# Reading an antibody interface with PhnG

The starting design is an antibody Fv modelled against PhnG, a phosphonate C-P lyase system protein from Pseudomonadota.

Target sequence: MLNESRKQWLSYLATADEDYLILLWDNLNMKIKYNWLREPEIGSVMVQGKAGATGDNFNVGEVTITRCSVNLDKKIQGHGYVQGRNKYKSKIAALCDALMQTEKKEIIKKNILDKLVKYKNNKRNEILSKTEATKVDFFTLVRGEDK

Starting design: VH: EVQLVESGGGLVQPGGSLRLSCAASGFTSDGYVINWVRQAPGKGLEWVGEIRVYKDVSTTHYAESVKGRFTISRDDSKNSLYLQMNSLKTEDTAVYYCARKVPEPDSSGERVTGMDPWGQGTTVTVSS VL: DIVMTQTPLSLSVTPGQPASISCKSSQSDDPLVDYISLNWVLQKPGQSPQRLIYEISNRFSGVPDRFSGSGSGTDFTLKISRVEAEDVGVYYCMQLELPPTFGQGTKLEIK

In silico complex, binder last:
Amino acid sequence: MLNESRKQWLSYLATADEDYLILLWDNLNMKIKYNWLREPEIGSVMVQGKAGATGDNFNVGEVTITRCSVNLDKKIQGHGYVQGRNKYKSKIAALCDALMQTEKKEIIKKNILDKLVKYKNNKRNEILSKTEATKVDFFTLVRGEDK
Amino acid sequence: EVQLVESGGGLVQPGGSLRLSCAASGFTSDGYVINWVRQAPGKGLEWVGEIRVYKDVSTTHYAESVKGRFTISRDDSKNSLYLQMNSLKTEDTAVYYCARKVPEPDSSGERVTGMDPWGQGTTVTVSS
Amino acid sequence: DIVMTQTPLSLSVTPGQPASISCKSSQSDDPLVDYISLNWVLQKPGQSPQRLIYEISNRFSGVPDRFSGSGSGTDFTLKISRVEAEDVGVYYCMQLELPPTFGQGTKLEIK
């Protein structure tokens, strides 16, 4: 069952900067027992847009995703659904998702998720600073995750 | 060719402050984790803290014995890291090393972590 | 924090003879943990620490093959098949899960 808190950390993991997530995870150096429920697989999803506020959906393009799923002890499942082609990023995302449901939650939150949130906020602020002289139309898509 | 060089050690009174430097050469600190490790006279090695450097972001962690007194920072223009030591105590007397934590492939090609290189160390003496 | 306990703390070996150093982790059975990332370093007299072994059993480049690491669970061992004069120093085990911790060290001397 997916709650709002879990939807939030899954979103941060899915869109995380690849090299930064790998750096953060490798530095924890945690060697976790797991089994594959789904081995990493690279695929594509179609991104749709709307014509205006009330228009029909239409395809904008494809986005490469990599996904996997792991099972930890006591039937705790983690899902790694990430942008890009990096199977290791997908594995890290799945392990982080699973560990957030265990007694290791605070370790993962403090050392991975909080850092990803800060990094994403810094990049968002950098982009806004470069465009600050204009009327900025907020997109309803994805912006809630950044705020 | 890959090197870390510590500097800035010296004699300081209890309650005083000192700033150590760790200069990197043969690599840029960006994308790596640099650790500070100390060794009190006649004693073993003790981890002090780390800094993870990635682009414009740094994250730090500290041993409980130094938390709140020591701060690790970076200077990208000099490819250097600093250990600011405040409220020094006699038990902080030690040789201070910096060391890089790097990913290494194991025999199966999996990502694992080693610690290499180590610097030569710089001596801090906290004495009244 | 994970406490690493080395035995023996001091070791005196005739040249050409084997040496064995044990390192035990305080981390008991944790069903989530597969293994501990265990490293070995050597500090020769008057020198800084130098790399030997990473991830339990992998030698760093340039480390002689007379050095071998092994272990599982909470018990780890560094072996030197034939001790040479250049092997004198203090050996530390080190685990790299955050925060990193060291064993107390084992001083190796030649008889």

Numbering runs sequentially along each chain. VH sits mainly against target helices, with CDR-H2 reaching Y20 and Y119 and CDR-H3 meeting D26, N27 and Y88. VL lies along a target loop, where CDR-L1 pairs with the backbone of K31 and K33. All structures and outcomes here come from computation, and none has been measured.

## Trial 1: VL Y to F at position 35 and L to T at position 98

Problem: What happens when CDR-L1 gives up a hydroxyl and CDR-L3 gains one?

Solution: The pair is expected to hurt. VL F35 rests on target K31 as the tyrosine does, while VL T98 loses only a glancing contact with target N111. VH R111 even gains a backbone hydrogen bond to target K31, so the contacts leave the decline unexplained.

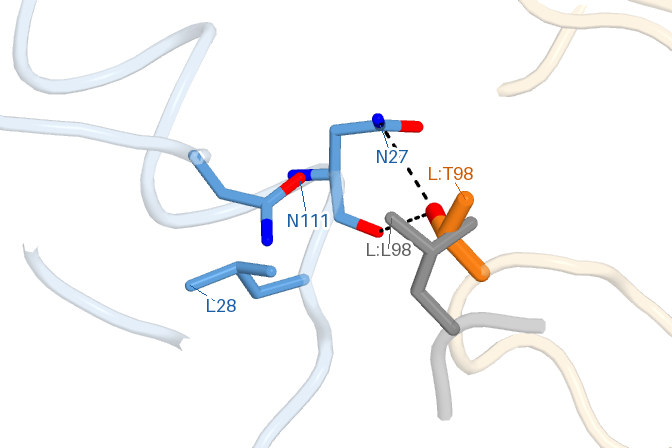
VL L to T at position 98, with the old side chain gray, the new one orange and target N27, L28 and N111 blue. Each close-up shows one of several predicted models, with close polar atoms joined by dashes; the text goes by what most predictions agree on, which may be fewer bonds.

## Trial 2: VL D to F at position 34 and L to N at position 96

Problem: How does an aromatic ring in CDR-L1 fare alongside an amide in CDR-L3?

Solution: This variant is predicted to bind far more weakly. Originally, VL D34 pairs with the backbone of target K31 and lies against K31 and K33, while VL L96 grazes target N27 to N29. The mutant cannot be placed reliably, so its contacts are unknown and neither mutation can be singled out.

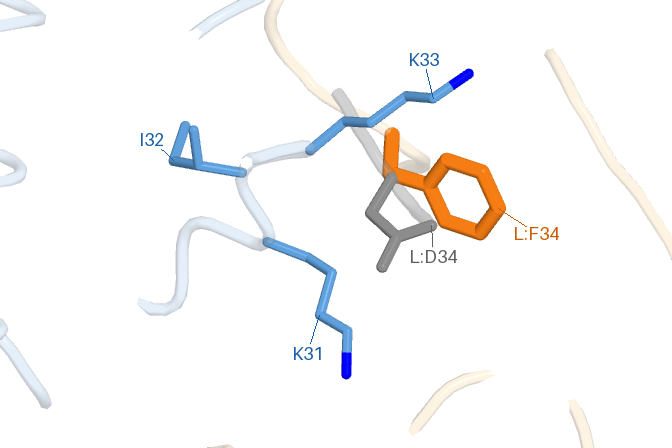
VL D to F at position 34, with target K31, I32 and K33.

## Trial 3: VH R to P at position 111 and VL D to E at position 30

Problem: What follows from a proline in CDR-H3 and a longer acid in CDR-L1?

Solution: Together they are predicted to be severely damaging. VH P111 still touches target Y88 but cannot form arginine's salt bridge with D26. VL E30 loses the bridge to target K104 while staying near the like-charged E103. Either loss could contribute.

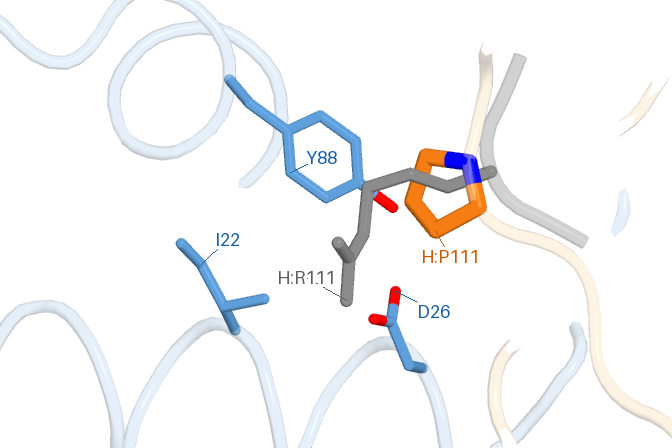
VH R to P at position 111, with target I22, D26 and Y88.

## Trial 4: VH P to E at position 103 and VL E to L at position 55

Problem: What if CDR-H3 gains an acid while CDR-L2 gives one up?

Solution: The exchange is expected to hurt badly. VH P103 only brushes target D26, whereas glutamate presses a like charge against it. VL L55 gives up the salt bridge to target K31. Added repulsion and lost attraction probably outweigh a new backbone hydrogen bond from VH R111 to that lysine.

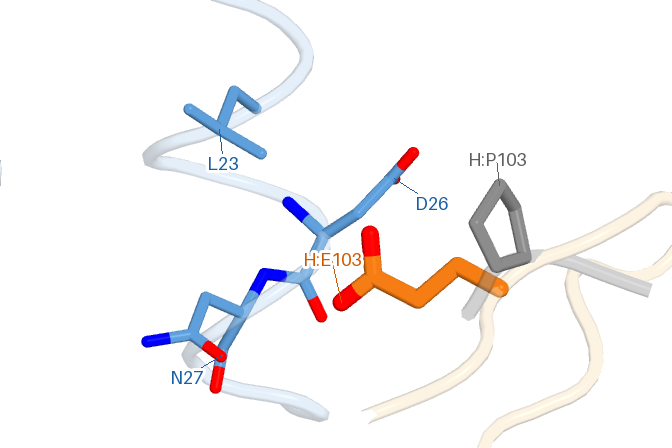
VH P to E at position 103, with target L23, D26 and N27.

## Trial 5: VH T to S at position 113

Problem: Does one methyl group in CDR-H3 matter?

Solution: Its removal is predicted to be tolerated. Threonine skims target D26 and N29, while serine hydrogen bonds to N29, and VH R52 shifts from target N27 to L23. With no net gain, the start remains the running best.

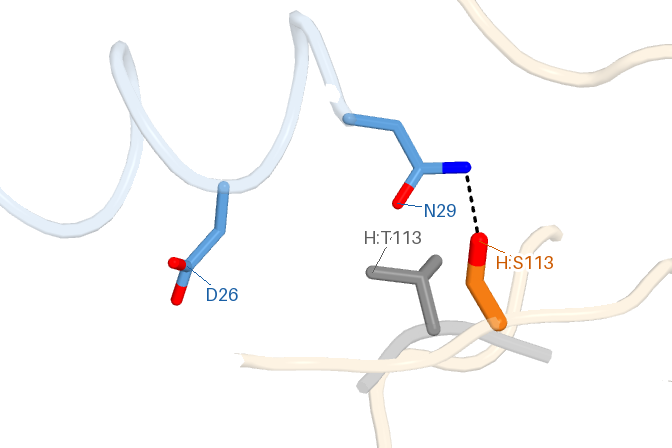
VH T to S at position 113, with target D26 and N29.

## Trial 6: VH G to D at position 31

Problem: What does an acidic side chain do in CDR-H1?

Solution: Predicted binding hardly changes. Glycine has only a faint contact with target L23, and aspartate finds no lasting partner. Changes elsewhere may cancel: VH R52 gains a salt bridge to target D26 as VH Y54 loses its hydrogen bond to target D17.

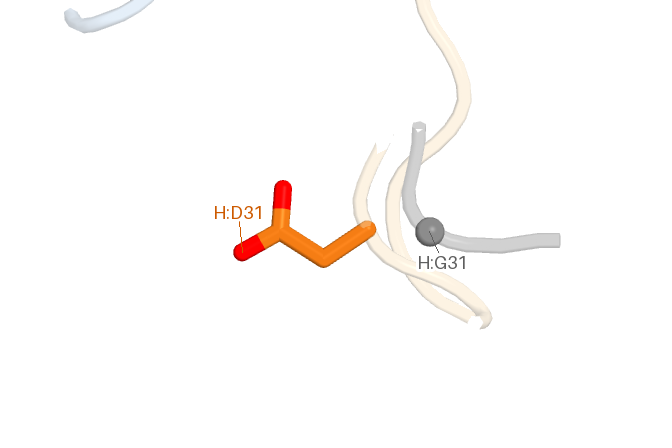
VH G to D at position 31, with the old binder laid onto the new pose and no target residue near enough to draw.

## Trial 7: VH P to F at position 103

Problem: How does this CDR-H3 position respond to an aromatic ring?

Solution: The mutation is predicted to be advantageous. Where proline scarcely reaches target D26, phenylalanine lies against L23, D26 and N27. It plausibly covers this helix face without the repulsion that glutamate brings. VH F103 enters the running best.

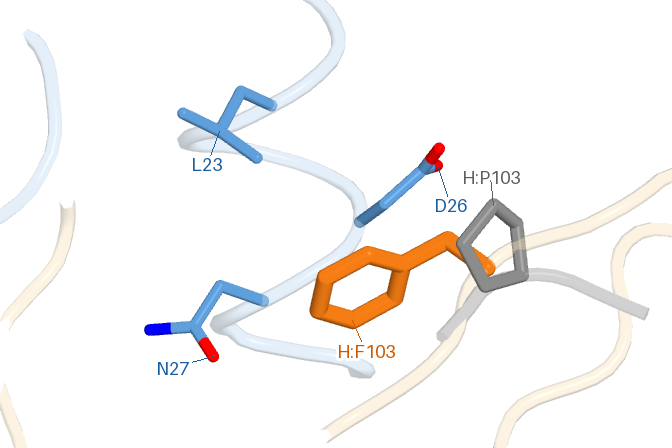
VH P to F at position 103, with target L23, D26 and N27.

## Trial 8: VH R to K at position 111

Problem: What comes of exchanging one positive side chain for another in CDR-H3?

Solution: The lysine variant is predicted to bind more weakly. It keeps the salt bridge to target D26 and the contact with Y88, but loses arginine's packing against D26. This suggests that the broad, flat guanidinium group contributes shape as well as charge.

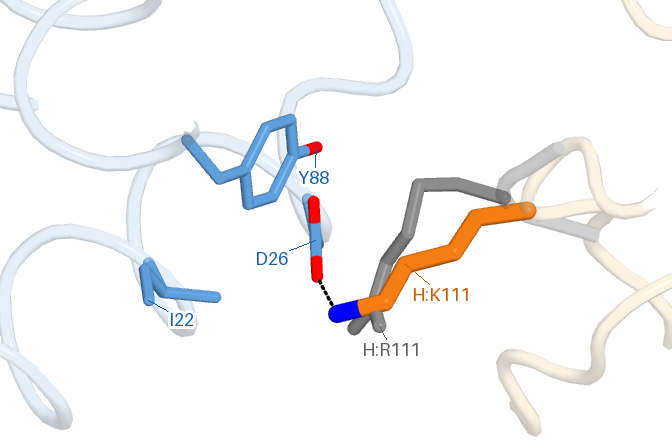
VH R to K at position 111, with target I22, D26 and Y88.

## Trial 9: VH G to M at position 31 and VL D to R at position 30

Problem: How does methionine in CDR-H1 combine with a charge reversal in CDR-L1?

Solution: The combination is predicted to be damaging. VH M31 gains packing against target D19 and L23. However, VL R30 replaces the salt bridge to target K104 with a like-charge encounter, and VL L32 loses contact with that lysine. The VL losses may dominate, though neither mutation is tested alone.

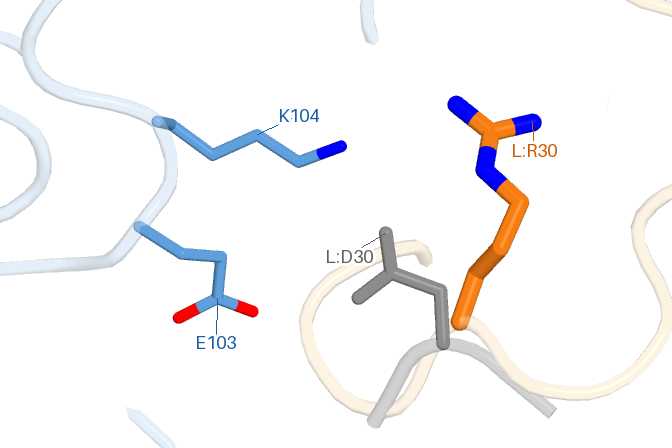
VL D to R at position 30, with target E103 and K104.

## Trial 10: VH V to L at position 57 and VL Y to S at position 35

Problem: What if a side chain grows in CDR-H2 while another shrinks in CDR-L1?

Solution: Much weaker binding is predicted. VH L57 keeps target Y119 and also reaches Y20, but VL S35 hardly meets target K31. Removing the ring that supports this lysine is a plausible cause, although leucine may share the responsibility.

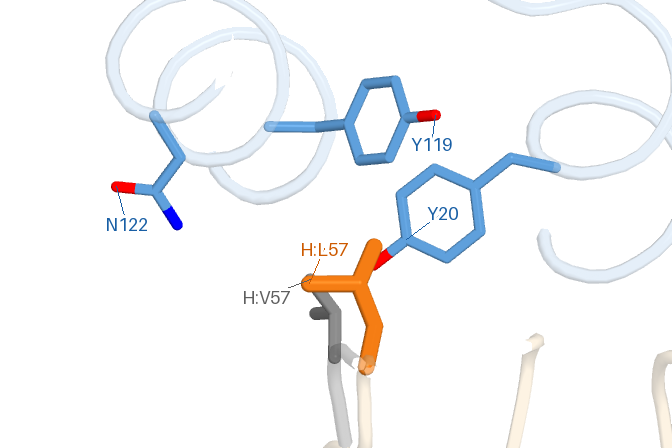
VH V to L at position 57, with target Y20, Y119 and N122.

## Trial 11: VH R to L at position 52 and P to W at position 105

Problem: What do leucine in CDR-H2 and tryptophan in CDR-H3 do together?

Solution: They are expected to help. VH R52 touches target N27 but sits near the positive K115; leucine removes that conflict and settles against target L23, L24 and N27. VH W105 reaches target Y88, whereas proline has no stable partner. Both changes look chemically suitable, and their shares cannot be separated. They join VH F103 in the running best.

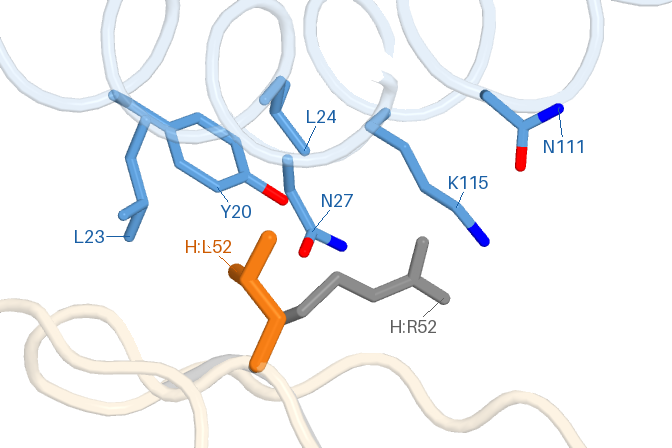
VH R to L at position 52, with target residues including L23, L24, N27 and K115.

## Trial 12: VL D to N at position 34

Problem: How much does this CDR-L1 charge matter?

Solution: Neutralizing it is predicted to be tolerated. Asparagine preserves the backbone pairing with target K31 and the packing against K33, neither of which requires an acid. The running best keeps aspartate.

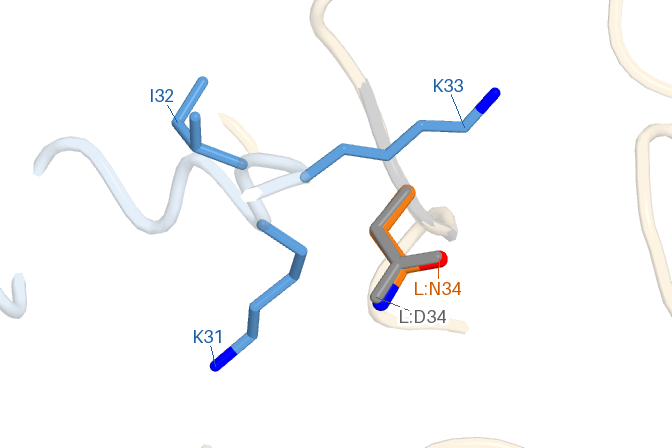
VL D to N at position 34, with target K31, I32 and K33.

## Trial 13: VL L to H at position 32

Problem: What does a polar ring do at this CDR-L1 position?

Solution: It is expected neither to help nor to hurt. Histidine keeps the backbone bond to target K33 and the contact with T102, trading packing against L72 and K104 for a hydrogen bond to E103. The trade appears even and is not carried forward.

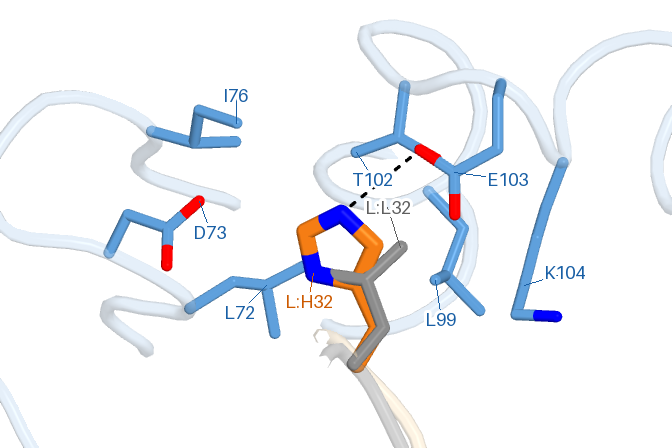
VL L to H at position 32, with target residues including L72, T102, E103 and K104.

## Trial 14: VL L to V at position 96

Problem: What follows from shortening a hydrophobic side chain in CDR-L3?

Solution: The variant is predicted to bind about as tightly. Leucine's backbone hydrogen bond to target N29 gives way to valine packing against the same residue, which may compensate. Leucine stays.

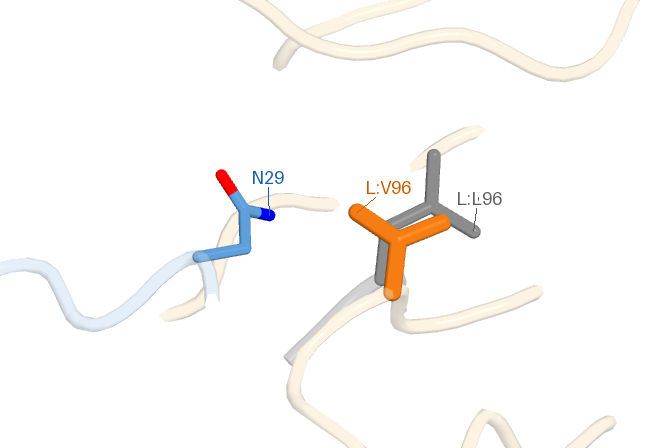
VL L to V at position 96, with target N29.

## Trial 15: VH T to R at position 113 and VL V to A at position 33

Problem: How does another CDR-H3 arginine fare alongside a smaller CDR-L1 residue?

Solution: The pair is predicted to be neutral. VH R113 keeps the hydrogen bond to target N29 and adds a salt bridge to D26, but approaches the positive K31. VL A33 loses a faint contact with target K104, while VH K101 and R111 each lose a hydrogen bond involving backbone. Gains and losses seem to balance, and neither mutation is kept.

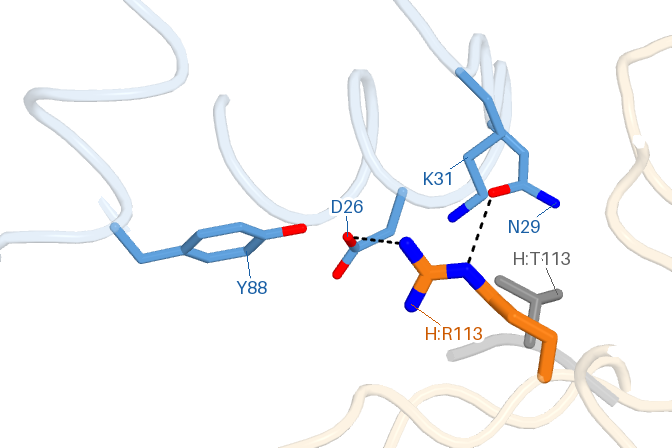
VH T to R at position 113, with target D26, N29, K31 and Y88.

## Trial 16: VL E to D at position 97

Problem: What does a shorter acid do in CDR-L3?

Solution: It is expected to make little difference. Glutamate lies against target M30, whereas aspartate hydrogen bonds to N29. Neighbouring VL L96 and L98 lose their backbone bonds to target N29 and L28, perhaps offsetting the new bond. The running best stands.

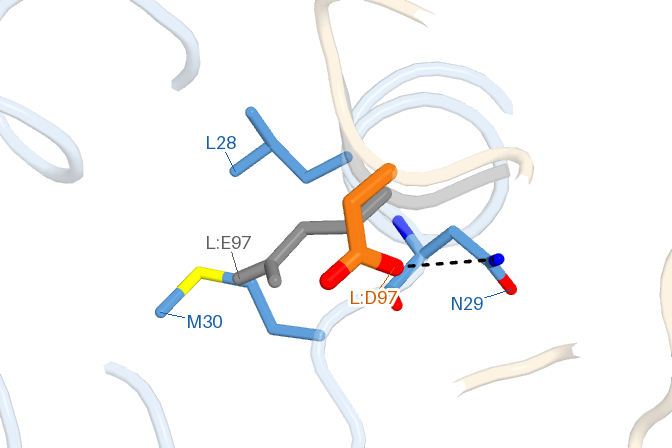
VL E to D at position 97, with target L28, N29 and M30.

## Trial 17: VH Y to N at position 54 and R to I at position 111

Problem: What results from an amide in CDR-H2 and a branched hydrocarbon in CDR-H3?

Solution: This design is predicted to bind more weakly. VH N54 retains target D19 and Y20 but loses L23, Y119 and the hydrogen bond to D17. VH I111 keeps arginine's packing and backbone bond without the salt bridge to target D26. A new bridge from VH E110 to target K91 apparently cannot cover the combined losses.

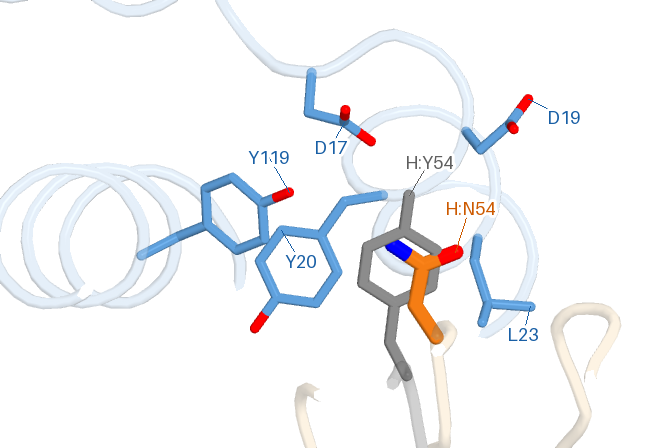
VH Y to N at position 54, with target D17, D19, Y20, L23 and Y119.

## What PhnG wants from a binder

The overall best comes from trial 11. It carries VH L52, F103 and W105, has a confidently modelled interface and is predicted to bind far more tightly than the start.

Final design: VH: EVQLVESGGGLVQPGGSLRLSCAASGFTSDGYVINWVRQAPGKGLEWVGEILVYKDVSTTHYAESVKGRFTISRDDSKNSLYLQMNSLKTEDTAVYYCARKVFEWDSSGERVTGMDPWGQGTTVTVSS VL: DIVMTQTPLSLSVTPGQPASISCKSSQSDDPLVDYISLNWVLQKPGQSPQRLIYEISNRFSGVPDRFSGSGSGTDFTLKISRVEAEDVGVYYCMQLELPPTFGQGTKLEIK

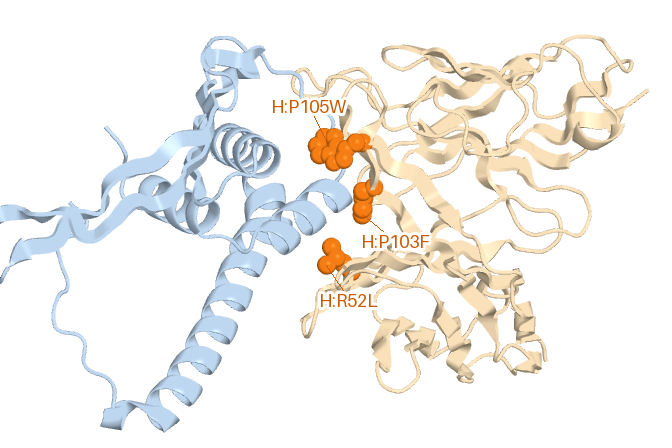
The whole final complex, with the target pale blue, the binder pale orange and side chains that differ from the start as orange spheres.

On VH, the predictions favor hydrophobic cover for the target helix bearing L23, L24 and N27. Phenylalanine at VH 103 has the clearest support, while leucine at 52 and tryptophan at 105, which reaches target Y88, are supported as a pair. Arginine is preferred at VH 111, even over lysine, for meeting target D26. Tyrosine at VH 54 appears useful for spanning target D17, Y20 and Y119.

On VL, the predictions favor keeping CDR-L1 paired with the target backbone at K31 and K33. Paired mutations also suggest retaining a ring at VL 35 and glutamate at VL 55 for target K31, and aspartate at VL 30 for target K104. Modest changes at VL 32, 34, 96 and 97 are tolerated without predicted gain.

The designs that fare worse in the predictions mostly give up these salt bridges or shrink aromatic contacts, so such changes are best avoided, along with an acid at VH 103 or a base at VL 30, each of which faces a like charge on the target.